# Fitting a minibinder to a Spo0E-like protein

How should a small helical protein meet a surface where greasy side chains lie among polar and charged ones? Covering hydrocarbon generally pays, but taking water away from a polar group carries a cost unless a new partner is supplied. This largely helical site on the Spo0E-like sporulation regulatory protein from Oceanobacillus poses that problem. Every structure and binding verdict here comes from prediction, not measurement.

Target sequence: MTDIIARFEIEKQCYIDCHLRGISAIHRGDYQEMDLCLKDARKSLIAMQNLEIEYKLHKEIKDLAQCATTGIVLQNIVDSIEQNHQQFMRSRI

Starting binder sequence: SSRRHRGRSEEEEEAIREAYIILLRQNISQIRTLLSENGDKMSDEQIKLAVKLIEIAEKRIALA

Predicted starting complex, target first:
Amino acid sequence: MTDIIARFEIEKQCYIDCHLRGISAIHRGDYQEMDLCLKDARKSLIAMQNLEIEYKLHKEIKDLAQCATTGIVLQNIVDSIEQNHQQFMRSRI
Amino acid sequence: SSRRHRGRSEEEEEAIREAYIILLRQNISQIRTLLSENGDKMSDEQIKLAVKLIEIAEKRIALA
Repeated sequence: MTDIIARFEIEKQCYIDCHLRGISAIHRGDYQEMDLCLKDARKSLIAMQNLEIEYKLHKEIKDLAQCATTGIVLQNIVDSIEQNHQQFMRSRI
Repeated sequence: SSRRHRGRSEEEEEAIREAYIILLRQNISQIRTLLSENGDKMSDEQIKLAVKLIEIAEKRIALA
């Protein structure tokens, strides 16, 4: 999971660096380089958006797994309560 | 009740009752911990079941 976070931070830094390179290109009057910098920045933005989607999907899968596990724990507690009650009622002669 | 089948003192019967109550309190504690630690990941039906189990266990403590 920290892999997704680490990749997101790399893409964020790449996005920032692309804009800084673009500003330098504008100051030099190199508009072709500036256009390439904007294209590279867009690629990093799309990568960040995709990583955000992957993070949300990972959380959804983990929540579903925990819900199923909790259902098993609850059923075991139901069984314990009823078994102990039946034993107690039998001991009440 | 029949007096002929008795092999237990009042002390034994009280010990059995106390052990049962302890087990019920342990079940209540487990459910409360589950609600506290995992409540945001439980379905509405699971939460309702957990609350009802606490209520049943508490009533059984009172009846014991």

The 64-residue binder has an opening loop followed by two helices. Mutations always refer to the binder, and each mutant is built from and compared with the best design so far, called the working design.

## 1. L34M+Q46L

Q: In helix 1, binder Leu34 rests against target Thr70, Val73 and Leu74. In helix 2, binder Gln46 touches target Leu74 and hydrogen-bonds to the Cys67 backbone. What does L34M+Q46L do?

A: Predicted affinity is about the same, so the starting design stays. Met34 keeps leucine's partners, while Leu46 lies against target Cys67, Gly71 and Leu74. Added packing may offset the lost hydrogen bond.

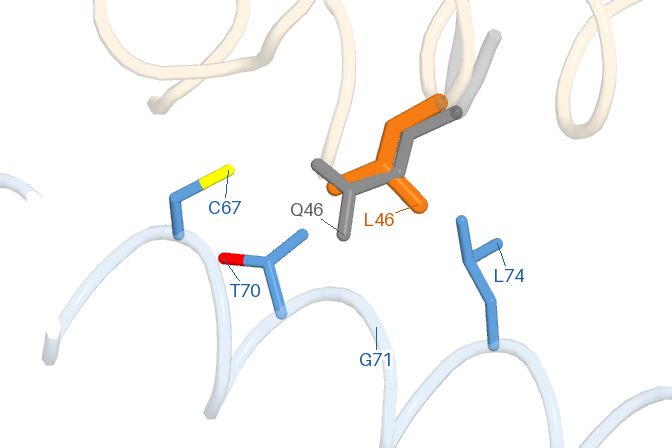
Q46L is shown with the old side chain gray, the new one orange, and target Cys67, Thr70, Gly71 and Leu74 blue. In every panel, a dashed line is a polar contact in that particular model; only those that persist from model to model count as bonds in the text.

## 2. R60L

Q: Binder Arg60, in helix 2, forms a salt bridge with target Glu82 and leans on His85. How does R60L fare?

A: Predicted affinity rises sharply, and this becomes the working design. Leu60 keeps target His85 and reaches Leu57, while binder Asn27 gains a hydrogen bond to target Asn84. A compact nonpolar side chain apparently seats the helix better, despite losing the salt bridge and some contact elsewhere with target Phe88.

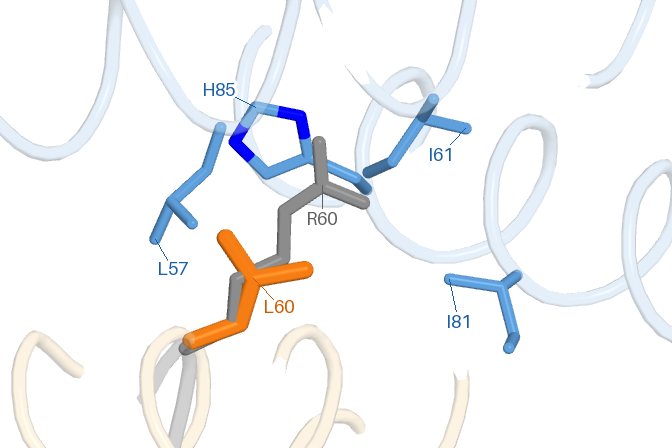
R60L appears beside target Leu57, Ile61, Ile81 and His85, with the old binder laid onto the new pose.

## 3. L34V

Q: Binder Leu34 now touches target Val73 and Leu74. What follows when L34V shortens it?

A: Predicted affinity hardly moves, and leucine stays. Val34 reaches only target Val73, suggesting that contact from here to Leu74 is dispensable in this design.

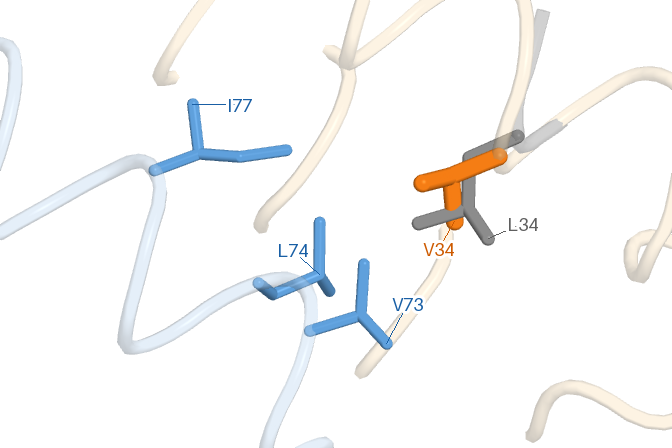
L34V is shown with target Val73, Leu74 and Ile77.

## 4. I31Y+K59Q

Q: Binder Ile31, in helix 1, meets target Ile77, and binder Lys59, in helix 2, meets target Leu57. What comes of I31Y+K59Q?

A: The pair is computed to be highly unfavorable and is dropped. The binder cannot be placed reliably, so there are no new contacts to interpret. Tyrosine may be too bulky here, but neither mutation is tested alone.

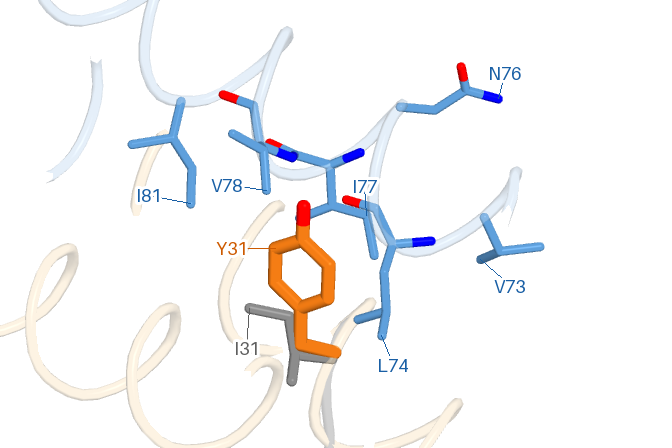
I31Y is laid onto the earlier pose, beside target Val73, Leu74, Asn76, Ile77, Val78 and Ile81.

## 5. I16T

Q: Binder Ile16, in helix 1, lies against target Ser91. Does I16T, a smaller and more polar choice, matter?

A: Predicted affinity stays level, and isoleucine is retained. Thr16 only grazes target Phe88 and Ser91, so close packing here seems to contribute little.

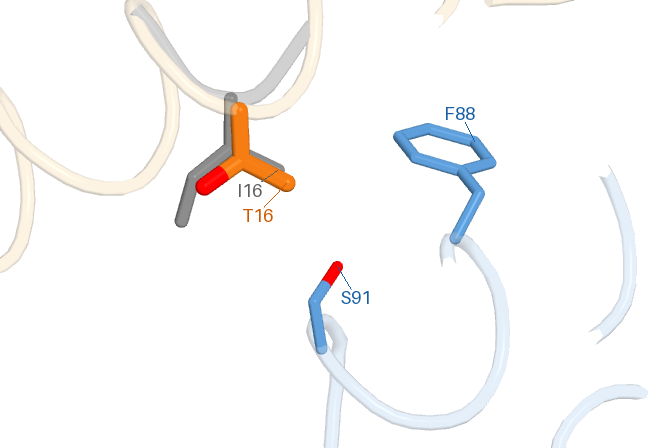
I16T is shown with target Phe88 and Ser91.

## 6. N27I

Q: Binder Asn27, in helix 1, hydrogen-bonds to target Ser80 and Asn84 and touches Ile81. How does the site receive N27I?

A: Predicted affinity falls, so asparagine stays. Ile27 sits against target Ser80 and Ile81, but its side chain cannot form hydrogen bonds. Hydrocarbon contact probably fails to repay the loss of the amide's polar partnerships.

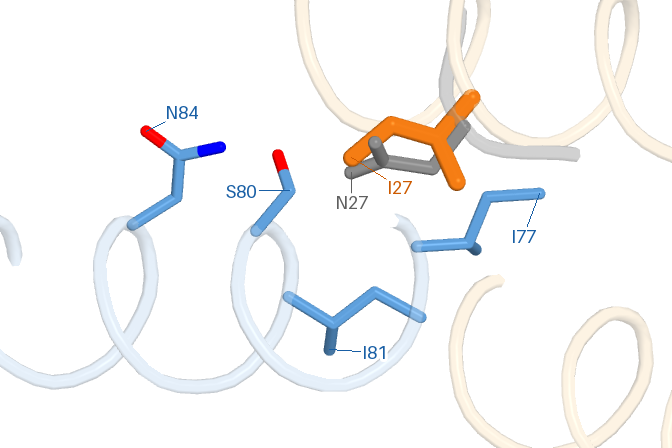
N27I appears among target Ile77, Ser80, Ile81 and Asn84.

## 7. H5K+N27H

Q: Binder His5, in the opening loop, touches target Ile93 and hydrogen-bonds to its backbone. What if H5K+N27H changes both it and the amide linking target Ser80 and Asn84?

A: This is predicted to weaken binding and is not kept. Lys5 has no steady partner. His27 contacts target Ile77 and Ile81 and bonds to Ser80, but not Asn84. That missing bond is a plausible cause, although the loop mutation may contribute.

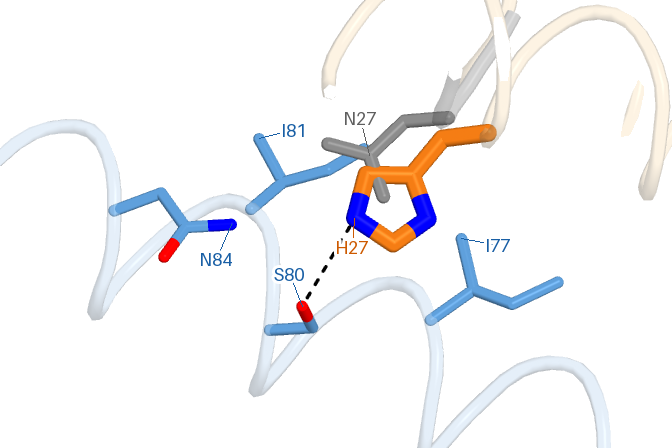
N27H is shown with target Ile77, Ser80, Ile81 and Asn84.

## 8. L24F

Q: Binder Leu24, in helix 1, just brushes target Ile81 and Asn84. What does the larger side chain of L24F bring?

A: Predicted affinity is lower, and leucine remains. Phe24 reaches target Asn84 and His85, but binder Tyr20 loses its own contact with that histidine. The new ring may compete for space that its neighbor already uses.

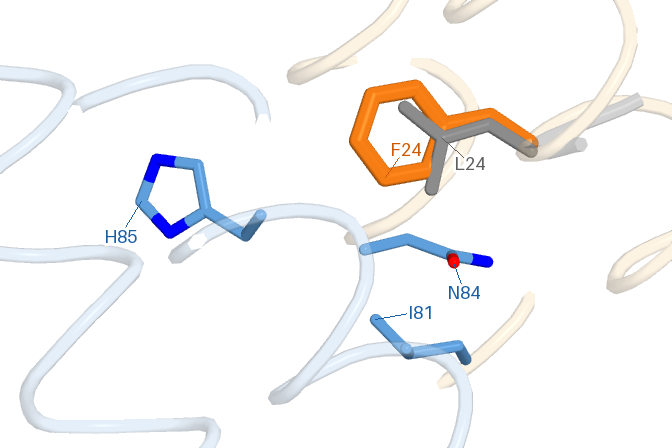
L24F appears beside target Ile81, Asn84 and His85.

## 9. K59L+L63M

Q: Near the end of helix 2, binder Lys59 touches target Leu57, and binder Leu63 nestles among target Asn50, Ile53 and Glu54. What is the effect of K59L+L63M?

A: The modelled interface deteriorates badly, and the pair is discarded. The binder shifts, neither new residue holds a steady contact, and binder Ile56 leaves target Leu57 and Ile61. This end of the helix may anchor the pose, though the two mutations' effects cannot be separated.

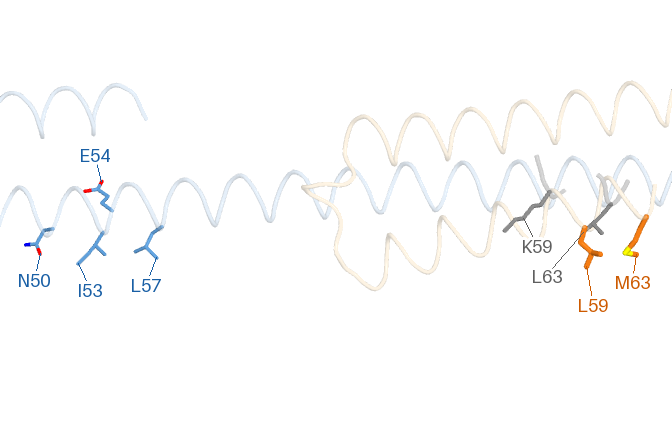
L63M and K59L are shown with target Asn50, Ile53, Glu54 and Leu57.

## 10. N27L+A50G

Q: Binder Asn27 bonds to target Ser80 and Asn84, while binder Ala50, in helix 2, skims target Leu74. Where does N27L+A50G lead?

A: Predicted affinity falls steeply, leaving the working design unchanged. No dependable pose emerges. Leucine lacks the amide's hydrogen-bonding groups and glycine tends to destabilize helices, so either or both could be responsible.

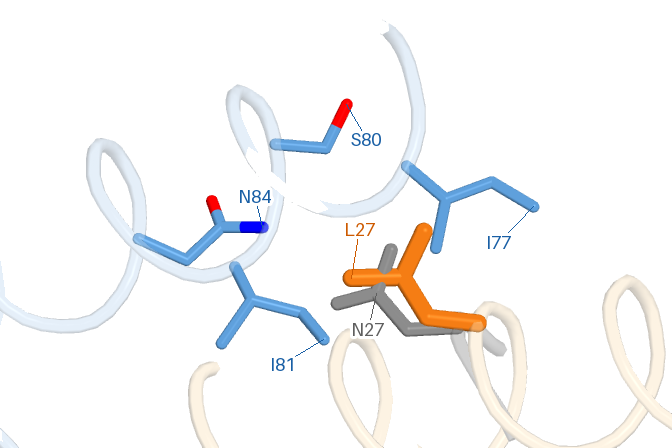
N27L is shown with target Ile77, Ser80, Ile81 and Asn84.

## 11. L34M+K59M

Q: Binder Leu34 covers target Val73 and Leu74, and binder Lys59 lies on target Leu57. How does L34M+K59M compare?

A: The pair is computed to be roughly neutral and is not adopted. Each methionine keeps its predecessor's partners, suggesting that Lys59 serves through its hydrocarbon stem more than its charge.

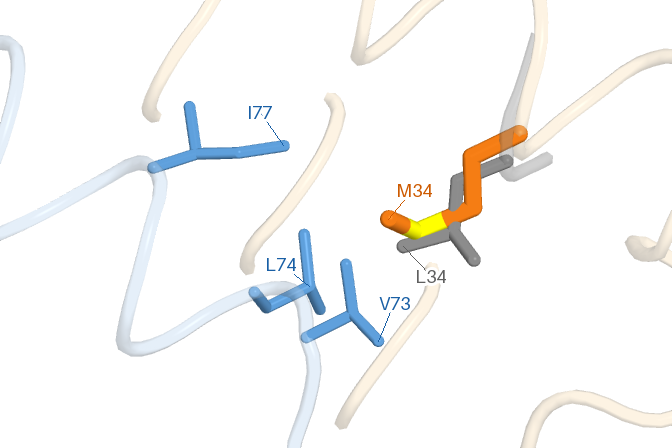
L34M appears beside target Val73, Leu74 and Ile77.

## 12. K52F+L63Q

Q: In helix 2, binder Lys52 forms a salt bridge with target Glu60, and binder Leu63 contacts target Asn50, Ile53 and Glu54. What happens with K52F+L63Q?

A: Predicted affinity is lower, so neither is kept. The pose moves, and neither new residue finds a lasting partner. As in mutant 9, replacing Leu63 accompanies a shift, which hints at an anchoring role, but the lost salt bridge could also matter.

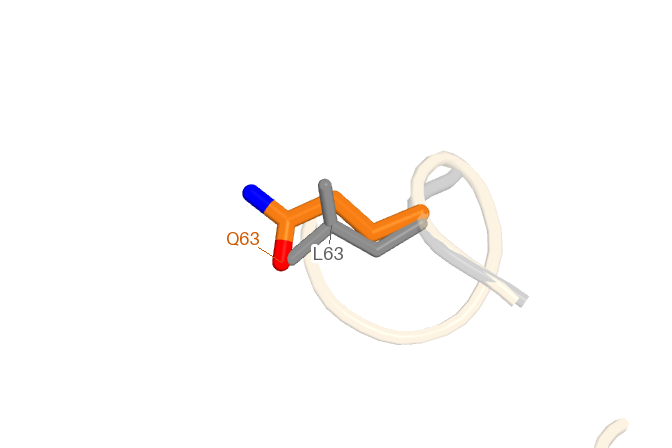
L63Q is shown with the old binder laid onto the new pose and no target residue near enough to draw.

## 13. Y20F+N38K

Q: In helix 1, binder Tyr20 lies against target Asn84, His85 and Phe88, whereas binder Asn38 now has no steady partner. What does Y20F+N38K do?

A: The modelled interface improves, and both mutations enter the working design. Phe20 keeps the same neighbors, Lys38 makes no lasting contact, and binder Ile16 regains target Phe88. The ring seems sufficient without a hydroxyl that can be costly to bury, but neither mutation can be credited alone.

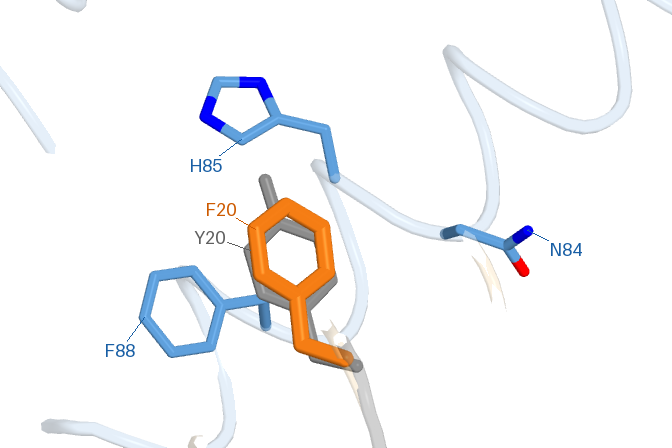
Y20F is shown with target Asn84, His85 and Phe88.

## 14. F20Q+Q46N

Q: Binder Phe20 spans target Asn84, His85 and Phe88, and binder Gln46 now bonds to the backbone of target Thr70. How does F20Q+Q46N turn out?

A: It is predicted to weaken binding greatly and is set aside. Gln20 retains only target Phe88, and the shorter Asn46 scarcely reaches the target loop around Thr70. Lost ring packing and the lost backbone bond may each contribute.

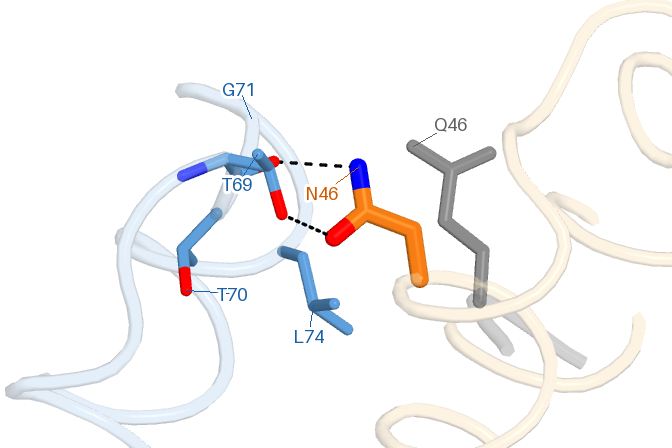
Q46N appears beside target Thr69, Thr70, Gly71 and Leu74.

## 15. H5R+L49I

Q: Binder His5 currently has no stable contact, and binder Leu49, in helix 2, touches target Thr70. What results from H5R+L49I?

A: Predicted affinity is higher, making this the working design. Arg5 also lacks a steady partner, while Ile49 reaches target Leu64 and Leu74 as well as Thr70. Isoleucine's branching may fit this nonpolar patch better, although a contribution from Arg5 cannot be excluded.

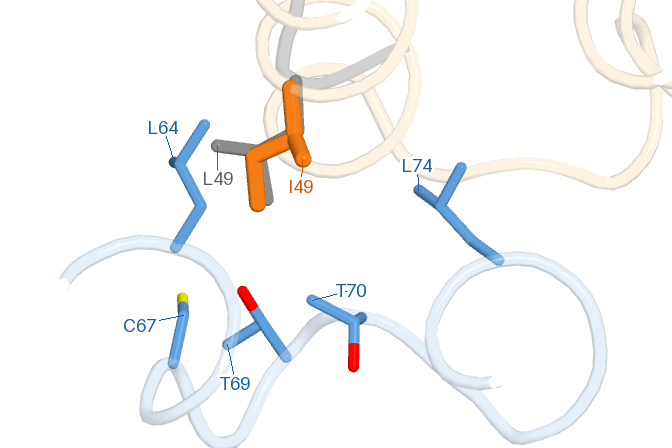
L49I is shown with target Leu64, Cys67, Thr69, Thr70 and Leu74.

## 16. R4N

Q: Binder Arg4 sits in the opening loop without a regular target partner. Does removing its charge with R4N make a difference?

A: Predicted affinity is essentially unchanged, and arginine stays. Asn4 is similarly unengaged. Binder Arg3 picks up a salt bridge to target Glu11, apparently to little effect.

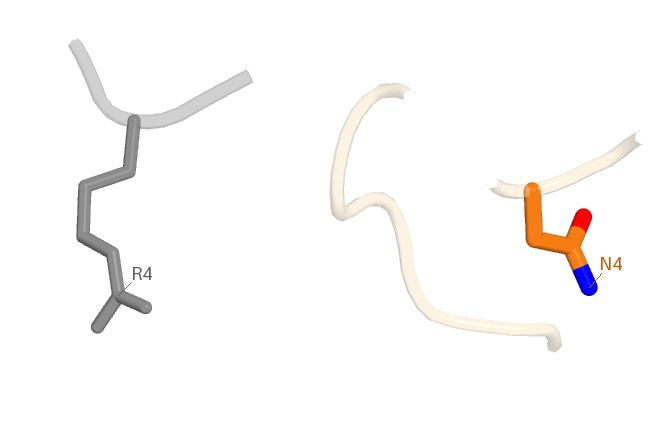
R4N is shown with the old binder laid onto the new pose and no target residue within drawing range.

## 17. N27I+L34V

Q: Binder Asn27 still bonds to target Ser80 and Asn84, and binder Leu34 still meets target Val73 and Leu74. What happens when two earlier mutations combine as N27I+L34V?

A: Predicted affinity is far lower, and the pair is rejected. Ile27 touches target Ser80 and Ile81, Val34 keeps only target Val73, and binder Gln46 loses target Thr70. Shortening position 34 may cost more once the amide is gone, though the working design has also changed since the single mutants.

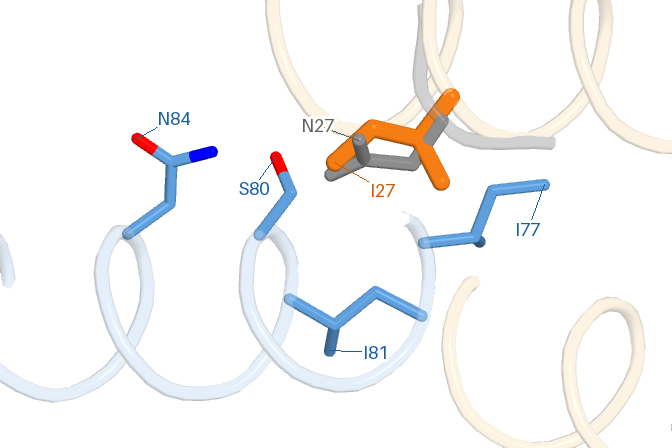
N27I appears with target Ile77, Ser80, Ile81 and Asn84.

## 18. R8H+L53F

Q: Binder Arg8, in the loop, bonds to the backbone of target Ser91. Binder Leu53, in helix 2, sits among target Leu64, Leu74, Val78 and Ile81. How does R8H+L53F fare?

A: It is computed to be strongly unfavorable and is not carried forward. His8 preserves the backbone bond. Phe53 trades target Leu74 for Ile61, and binder Ile49 loses target Leu64 and Leu74. Crowding by the ring is the likelier explanation, though it is not tested alone.

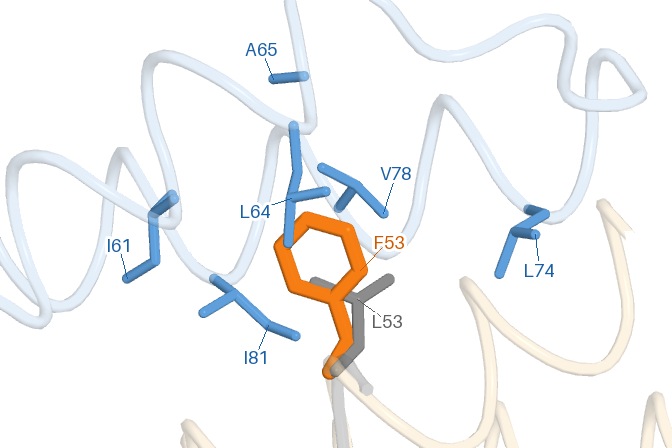
L53F is shown among target Ile61, Leu64, Ala65, Leu74, Val78 and Ile81.

## 19. R17Y+L63F

Q: Binder Arg17, in helix 1, lightly brushes target Phe88, and binder Leu63 fits against target Asn50, Ile53 and Glu54. What do the aromatic rings of R17Y+L63F bring?

A: The modelled interface deteriorates severely, so the working design stands. Tyr17 settles on target Phe88, but Phe63 keeps only target Ile53. A poorer fit at position 63 would agree with mutants 9 and 12, although each also carries a second mutation.

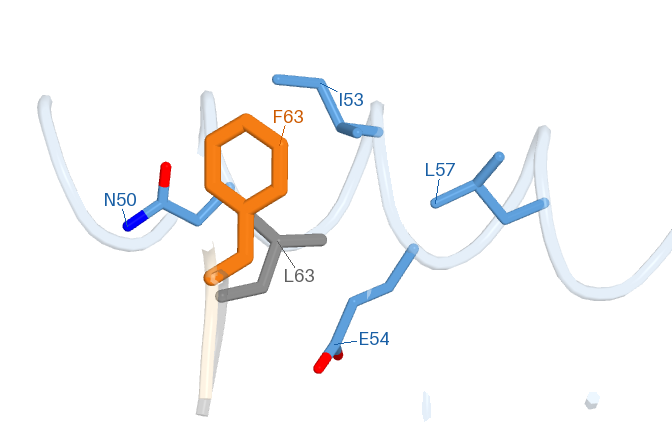
L63F appears beside target Asn50, Ile53, Glu54 and Leu57.

## The final design

The best design is mutant 15, which carries H5R+Y20F+N38K+L49I+R60L. Its predicted affinity is far higher than the starting design's, and its interface is modelled with confidence.

Final sequence: SSRRRRGRSEEEEEAIREAFIILLRQNISQIRTLLSEKGDKMSDEQIKIAVKLIEIAEKLIALA

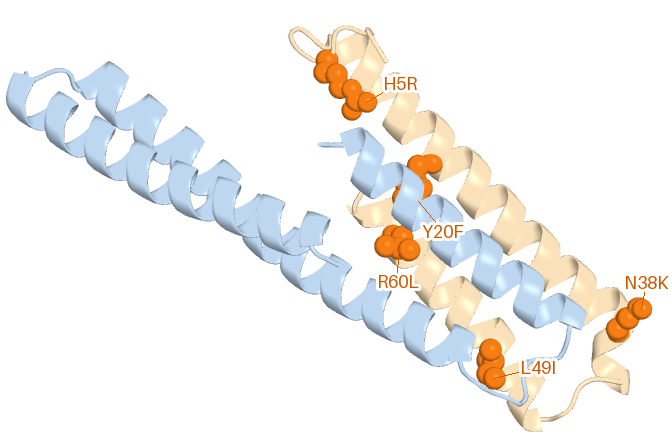
The final complex is shown with the target pale blue, the binder pale orange, and side chains that differ from the start as orange spheres.

## What this target wants

Along binder helix 2, the predictions favor branched aliphatic side chains. Ile49 and Leu53 share target Leu64 and Leu74, Ile56 covers target Leu57 and Ile61, and Leu63 sits by target Ile53. Leu60, against target Leu57 and His85, provides the clearest predicted gain from one mutation, even though it replaces a salt bridge.

On helix 1, they favor an aromatic ring at position 20, facing target His85 and Phe88, and asparagine at 27, bonding to target Ser80 and Asn84. Binder Ile31 and Leu34 extend the nonpolar face. Binder Gln46 and Lys52, on helix 2, add polar links to the target's loop backbone and Glu60, though their separate worth is untested. Binder positions 4, 16 and 34 tolerate some change.

The predictions argue against replacing binder Asn27 or placing a bulky ring at 24. With less certainty, because the mutations come in pairs, they also disfavor rings at 31 and 53, glycine at 50, and giving up Leu63 or the ring at 20. They favor a close fit over added bulk, with hydrogen-bonding partners kept for target Ser80 and Asn84.